Q: What are the starting sequences, and how does the binder sit?

A: The target is a siderophore-interacting protein C-terminal domain-containing protein from Microbacteriaceae: MTIQPRSDHSGHKVNEANHKHRVQFLIGGDESALPELEAVLSTLPLCATGRVFVEVESEDEIGLLDVPPRMTVTWLPRSRRSGAPGSGASCAQGEAFSRAIRAWAAEMLCADPEEAHIWLGGHYRGVAEAHDYLTTSLGVAADVIQTPPAYRLGVSR

The starting design is an 85-residue minibinder: GLEYLRDRVYRALRKFLPDASDEDIEEIYQIFVRGIRRGRFSDDDRERLKRYARRFGVDVEYAMNMFEGIFLRNFVEEYRRRLAQ

Folding the sequences together gives this model.
């Protein structure tokens, strides 16, 4: 019985080809969908890359999420408790969520969207606005974007 | 096997179904084990998952989107990636 190793997997070019198709995750939610978001995070492999956005009412609601080491969590408080520059008033529900996702996706998802996995939970307006941008402006296929089914996003009408 | 995924499947199920008993979670975990190995849930297992969603008051369409569209897909992709190494 002879065992042959896979000798054609040289390190340099094969590794680059494998990493060109690494899977990016974009996970967005708000305080109303936090349990579902945490459940989704529990399913991510250690090699996952990408970003988690969580919109909350205020900085007091910022917490800790257990994410793979190559992912970053960005908390998006609607209130302006810290006196941060910019708009002086609280954002409407879903506004910070949508803005952050659109900015990140425009920068990071242009490479290979068919390897992306996107989960958007939370308030309808934020989810719908982000979904519309991803599909119409960035050309992300609707079947890689998961949204609450009740919102009927990506359904032909 | 799939022992390396057990804690992560359990954790996802506990977060999504906080009222489920330990026995229910174990049964659903076994459904996931079968689905991960096969690459999809069988029709019988899909119907069992729908019954669990109804029992815990979770909208069935929403629950199946999470079970199949997110949880199973992510675990299947990781399982297959590990087998290819």
């Amino acid at each position: 019985m002879t065992i042959q190793p896979r000798s054609d997997h040289s390190g340099h070019k094969v590794n680059e080809a494998n990493h060109k198709h690494r899977v990016q995750f974009l996970i967005g939610g708000d305080e109303s969908a936090l349990p579902e978001l945490e459940a989704v995070l529990s399913t991510l492999p250690l090699c996952a890359t990408g970003r988690v956005f969580v919109e909350v009412e205020s900085e007091d609601e910022i917490g800790l999420l257990d994410v793979p080491p190559r992912m970053t969590v960005t908390w998006l408080p609607r209130s302006r408790r810290s006196g941060a520059p910019g708009s002086g008033a609280s954002c409407a529900q879903g506004e910070a969520f949508s803005r952050a996702i659109r900015a990140w996706a425009a920068e990071m998802l242009c490479a290979d969207p068919e390897e992306a996995h996107i989960w958007l939970g939370g308030h309808y307006r934020g989810v719908a606005e982000a979904h519309d941008y991803l599909t119409t402006s960035l050309g992300v296929a609707a079947d890689v974007i998961q949204t609450p089914p009740a919102y009927r996003l990506g359904v032909s009408r | 096997g799939l022992e390396y995924l057990r804690d992560r499947v359990y954790r996802a199920l506990r977060k999504f179904l906080p009222d489920a008993s330990d026995e229910d979670i174990e049964e659903i975990y076994q459904i996931f084990v079968r689905g991960i190995r096969r690459g999809r849930f069988s029709d019988d297992d899909r119907e069992r998952l729908k019954r669990y969603a109804r029992r815990f008051g979770v909208d069935v369409e929403y629950a199946m989107n999470m079970f199949e569209g997110i949880f199973l897909r992510n675990f299947v992709e990781e399982y297959r990636r590990r087998l290819a190494q």

Every structure and effect on binding here is a computed estimate, and none has been measured. The binder's first and fourth helices lie against a target helix that includes Glu36, Ala39 and Thr43. The fourth also reaches the target's strand residues His117 and Trp119 and the stretch from Gln146 to Arg152.

Q: Does the binder's Arg11→Lys mutation leave the target bound more firmly?

A: No, it is predicted to bind about as firmly. Both side chains rest against the target's Ser42 from the first helix, and lysine adds a salt bridge to Asp66. The new pairing brings no clear advantage, so the starting design remains the running best.

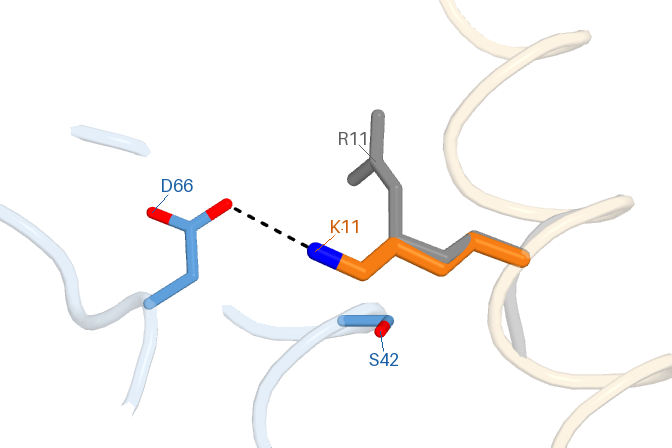
Arg11→Lys near the target's Ser42 and Asp66, with the old side chain gray, the new one orange and target residues blue. Only one of the repeated predictions is pictured each time, with dashes for its possible hydrogen bonds; the discussion ignores those that don't recur across predictions.

Q: Does the Asn65→Gln variant lose affinity?

A: No, it gains predicted affinity and becomes the running best. In the fourth helix, asparagine hydrogen-bonds to the target's Gln146 and touches Pro149. Glutamine keeps the proline contact and bonds instead to the backbone of Thr147, which its extra carbon probably helps it reach. The gain comes although the binder's Glu77 loses its packing against the target's His117.

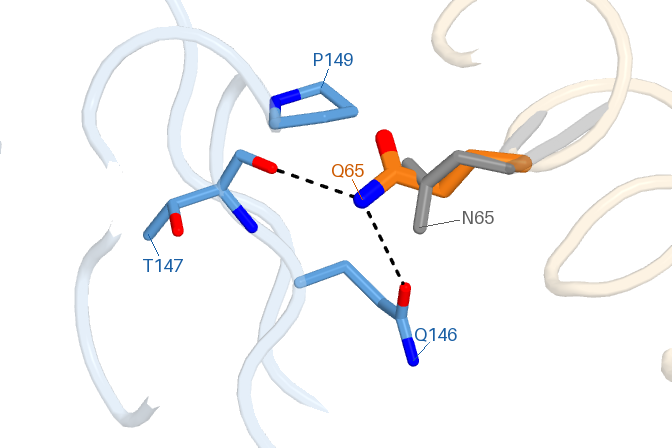
Asn65→Gln with the target's Gln146, Thr147 and Pro149.

Q: Would Phe75→Ala help or hurt the interaction?

A: Hurt, and badly, in the prediction. This fourth-helix ring lies against the target's Thr43, while alanine makes no lasting contact. The binder's Arg8 also loses its bond to the target's Ser42, and Phe71 leaves the target's Val40. New contacts elsewhere do not compensate, suggesting that the ring helps seat both helices.

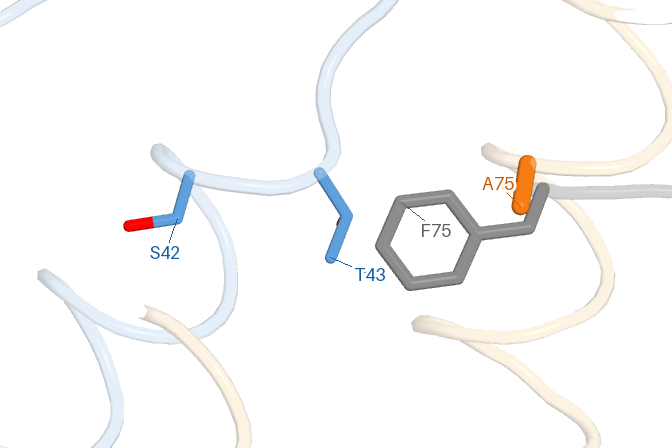
Phe75→Ala with the target's Ser42 and Thr43.

Q: I'm curious whether Arg8→Asp holds the target more firmly than the running best does.

A: No, the expected hold is far weaker. From the first helix, arginine hydrogen-bonds to the backbone of the target's Ser42, Thr43 and Leu44, where a helix ends. With aspartate, no reliable bound arrangement emerges. Helix ends like this expose carbonyl oxygens, which suit a positive hydrogen-bond donor and would probably repel a carboxylate.

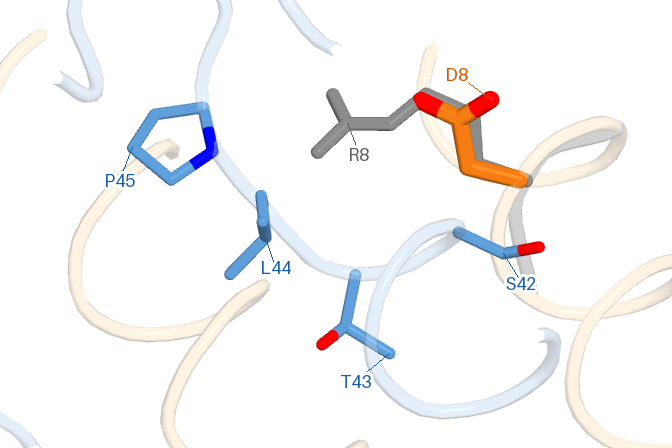
Arg8→Asp overlaid on the earlier design's pose, with the target's Ser42, Thr43, Leu44 and Pro45.

Q: Is affinity lost with Arg8→Met?

A: Yes, predicted affinity falls sharply, and the binder's placement is again uncertain. Methionine is long and uncharged, but cannot donate arginine's hydrogen bonds to the target backbone. Together, the two replacements suggest that length or the absence of a negative charge is not enough here.

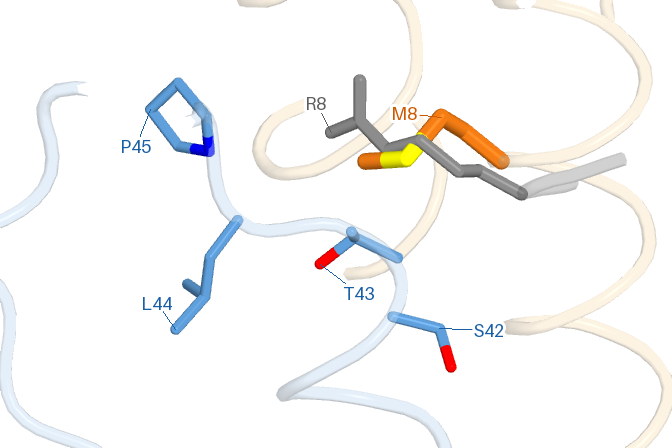
Arg8→Met overlaid on the earlier design's pose, with the target's Ser42, Thr43, Leu44 and Pro45.

Q: Does Glu61→Gln help or hurt?

A: It hurts modelled binding. In the fourth helix, glutamate touches the target's Pro149 and forms a salt bridge with Arg152. Glutamine, nearly the same shape, keeps only the proline contact, so the missing charge is the likely cause.

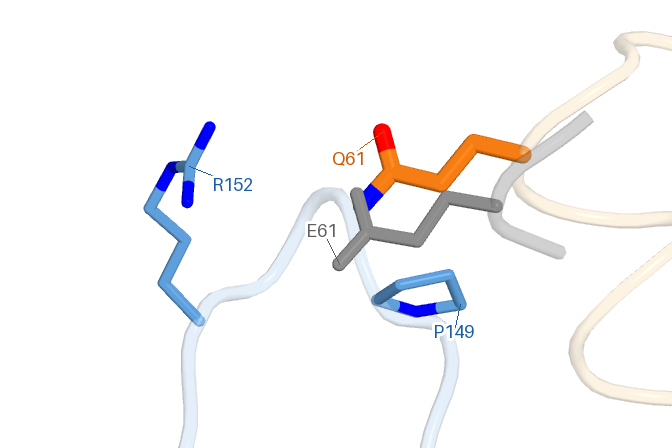
Glu61→Gln with the target's Pro149 and Arg152.

Q: Does Gly69→Asn give a firmer hold than the running best?

A: Yes, it is predicted to be firmer, and this variant becomes the running best, carrying Gln65 too. Both glycine and asparagine only graze the target's Gln146, so the contacts do not explain the gain. Replacing a flexible glycine might steady the fourth helix, but that is conjecture.

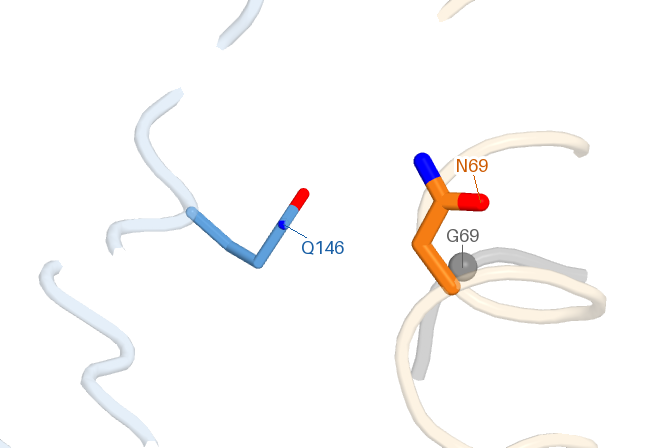
Gly69→Asn with the target's Gln146.

Q: Does the Gln65→His variant give up affinity?

A: Yes, computed affinity drops. In the running best, glutamine hydrogen-bonds to both the target's Gln146 and the Thr147 backbone, and touches Pro149. Histidine retains the last two contacts but merely leans on Gln146. The binder's Arg8, Tyr62 and Arg73 each lose a contact as well. A long, flexible amide seems to fit this loop better than either a ring or the shorter asparagine.

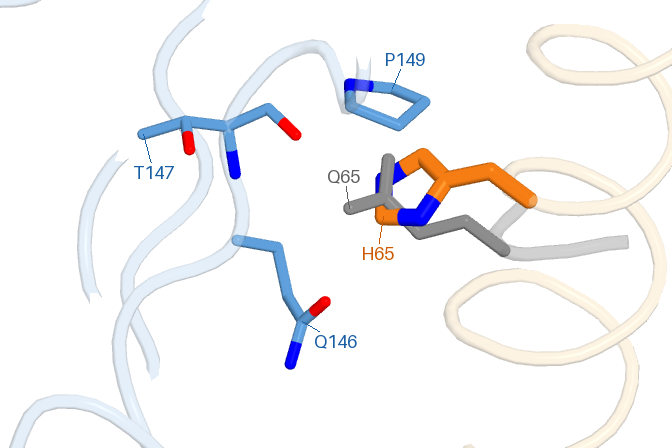
Gln65→His with the target's Gln146, Thr147 and Pro149.

Q: Would Tyr62→His help the interaction or hurt it?

A: It is expected to hurt severely. Tyrosine, in the fourth helix, lies against the target's Glu36 and Pro149, while the histidine variant has no dependable docking position. The smaller, more polar ring may be unable to span those two residues.

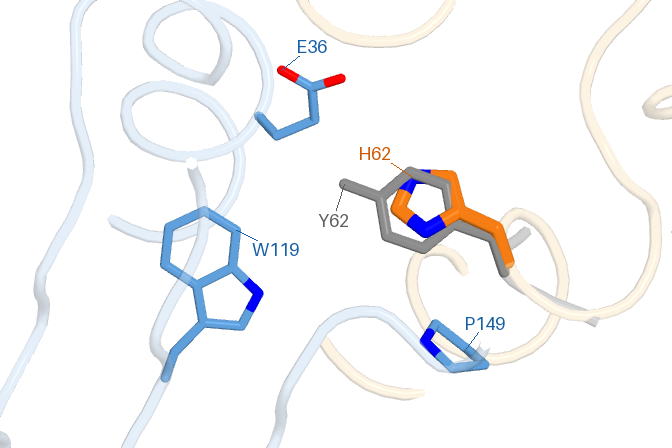
Tyr62→His overlaid on the earlier design's pose, with the target's Glu36, Trp119 and Pro149.

Q: Is the target bound more firmly with Phe75→Leu?

A: No, far less firmly by prediction, and where the binder sits becomes unclear. Leucine is hydrophobic and larger than alanine, yet it too is a poor substitute for the ring against the target's Thr43. The position appears to need phenylalanine's size or flat shape.

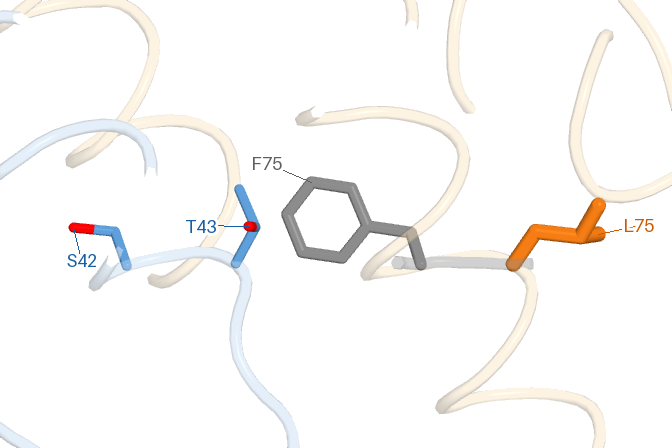
Phe75→Leu overlaid on the earlier design's pose, with the target's Ser42 and Thr43.

Q: Does Ala12→Val cost affinity?

A: Yes, the predicted loss is large. This first-helix alanine sits against the target's Ala39, whereas valine meets Ser42 and Thr43. The binder's Phe16 and Tyr62 come away from the target's Glu36, and Arg8 loses its bond to Ser42. The branched side chain probably pushes the closely fitted helices out of register.

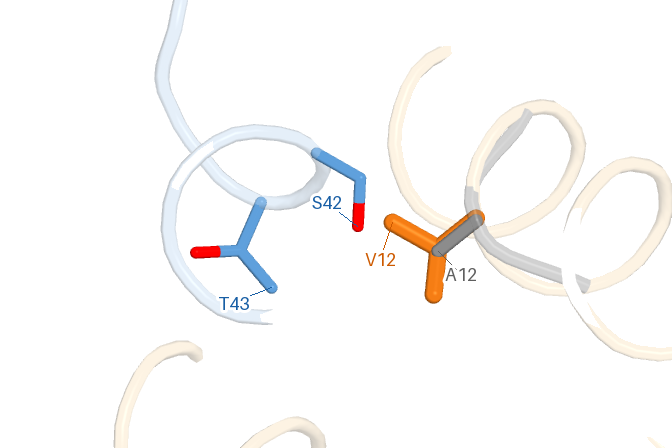
Ala12→Val, with the old binder overlaid on the new pose and the target's Ser42 and Thr43 drawn.

Q: And would Ala12→His help or hurt?

A: It would hurt greatly, according to the prediction, which finds no convincing way to dock this variant. Histidine is bulkier still than valine, reinforcing the inference that there is little room opposite the target's Ala39.

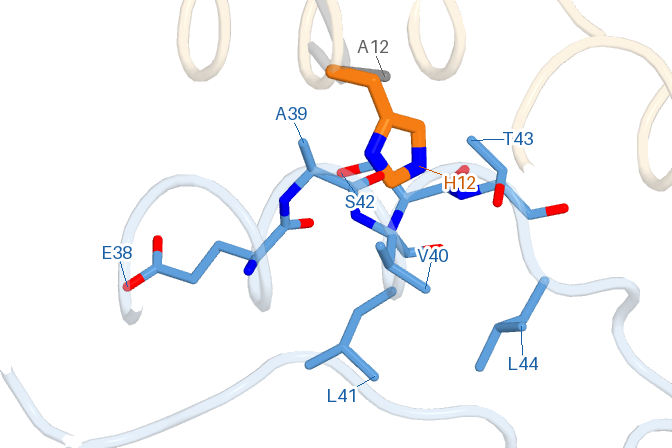
Ala12→His overlaid on the earlier design's pose, with the target's residues from Glu38 to Leu44.

Q: I wonder whether Arg73→Thr tightens the hold on the target.

A: No, the modelled hold is much looser, with no trustworthy bound position. In the running best, this fourth-helix arginine lies against the target's His117. Threonine is probably too short to reach and is less suited to a helix, though that contact alone hardly explains so large an effect.

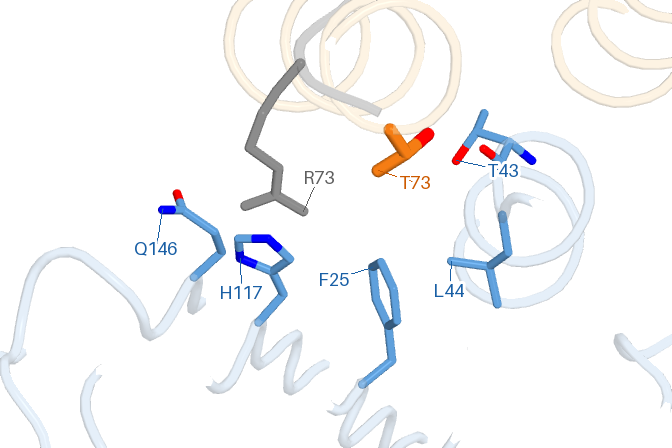
Arg73→Thr overlaid on the earlier design's pose, with the target's Phe25, Thr43, Leu44, His117 and Gln146.

Q: Does the Ile70→Ser variant lose affinity?

A: Yes, its expected affinity is lower. Isoleucine extends from the fourth helix to the target's Val40, Trp119 and Gln146. Serine trades that packing for a hydrogen bond to Trp119, which apparently cannot make up for leaving a largely hydrophobic patch uncovered.

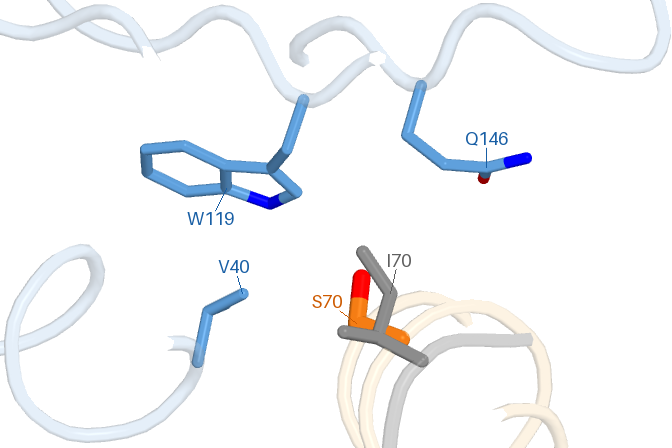
Ile70→Ser with the target's Val40, Trp119 and Gln146.

Q: Is Glu61→Leu a help or a hindrance?

A: A major hindrance in the prediction, leaving the binder's placement unresolved. Like glutamine, leucine cannot form the salt bridge to the target's Arg152. It also puts a nonpolar group beside that charge, which may be why it fares worse than glutamine.

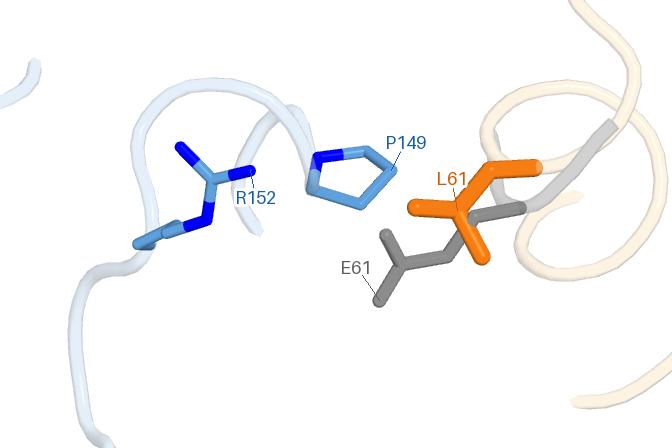
Glu61→Leu with the target's Pro149 and Arg152.

Q: Which design is best overall?

A: The one carrying Asn65→Gln and Gly69→Asn, which is predicted to bind better than the start and has a confidently modelled interface: GLEYLRDRVYRALRKFLPDASDEDIEEIYQIFVRGIRRGRFSDDDRERLKRYARRFGVDVEYAMQMFENIFLRNFVEEYRRRLAQ

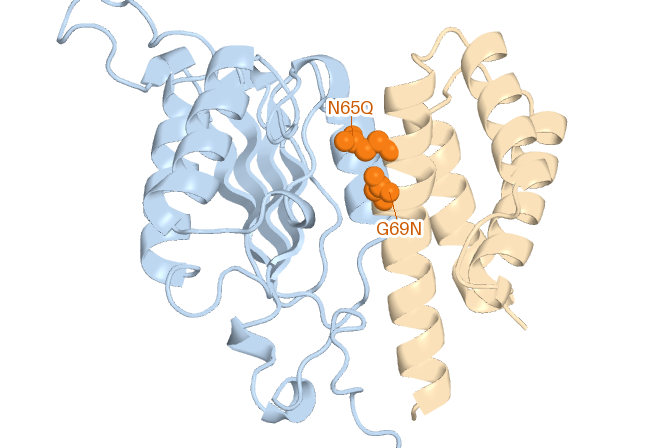
The final complex, with the target pale blue, the binder pale orange and the side chains that differ from the start as orange spheres.

Q: What does this target want from a binder?

A: On the binder's first helix, the predictions favor Arg8 donating hydrogen bonds to the end of the target's helix, and a small Ala12 opposite the target's Ala39. Position 11 accepts arginine or lysine.

On the fourth helix, they favor negatively charged Glu61 for the target's Arg152, large aromatic Tyr62 across Glu36 and Pro149, and the flexible amide of Gln65 for the Gln146–Thr147 loop. Further along, they prefer hydrophobic Ile70 over the target's Val40 and Trp119, long Arg73 beside His117, and the ring of Phe75 against Thr43. Asparagine is favored over glycine at 69, for reasons that remain unclear.

They disfavor removing the charge at binder position 8 or 61, adding bulk at 12, placing histidine at 62 or 65, and shrinking the side chain at 70, 73 or 75.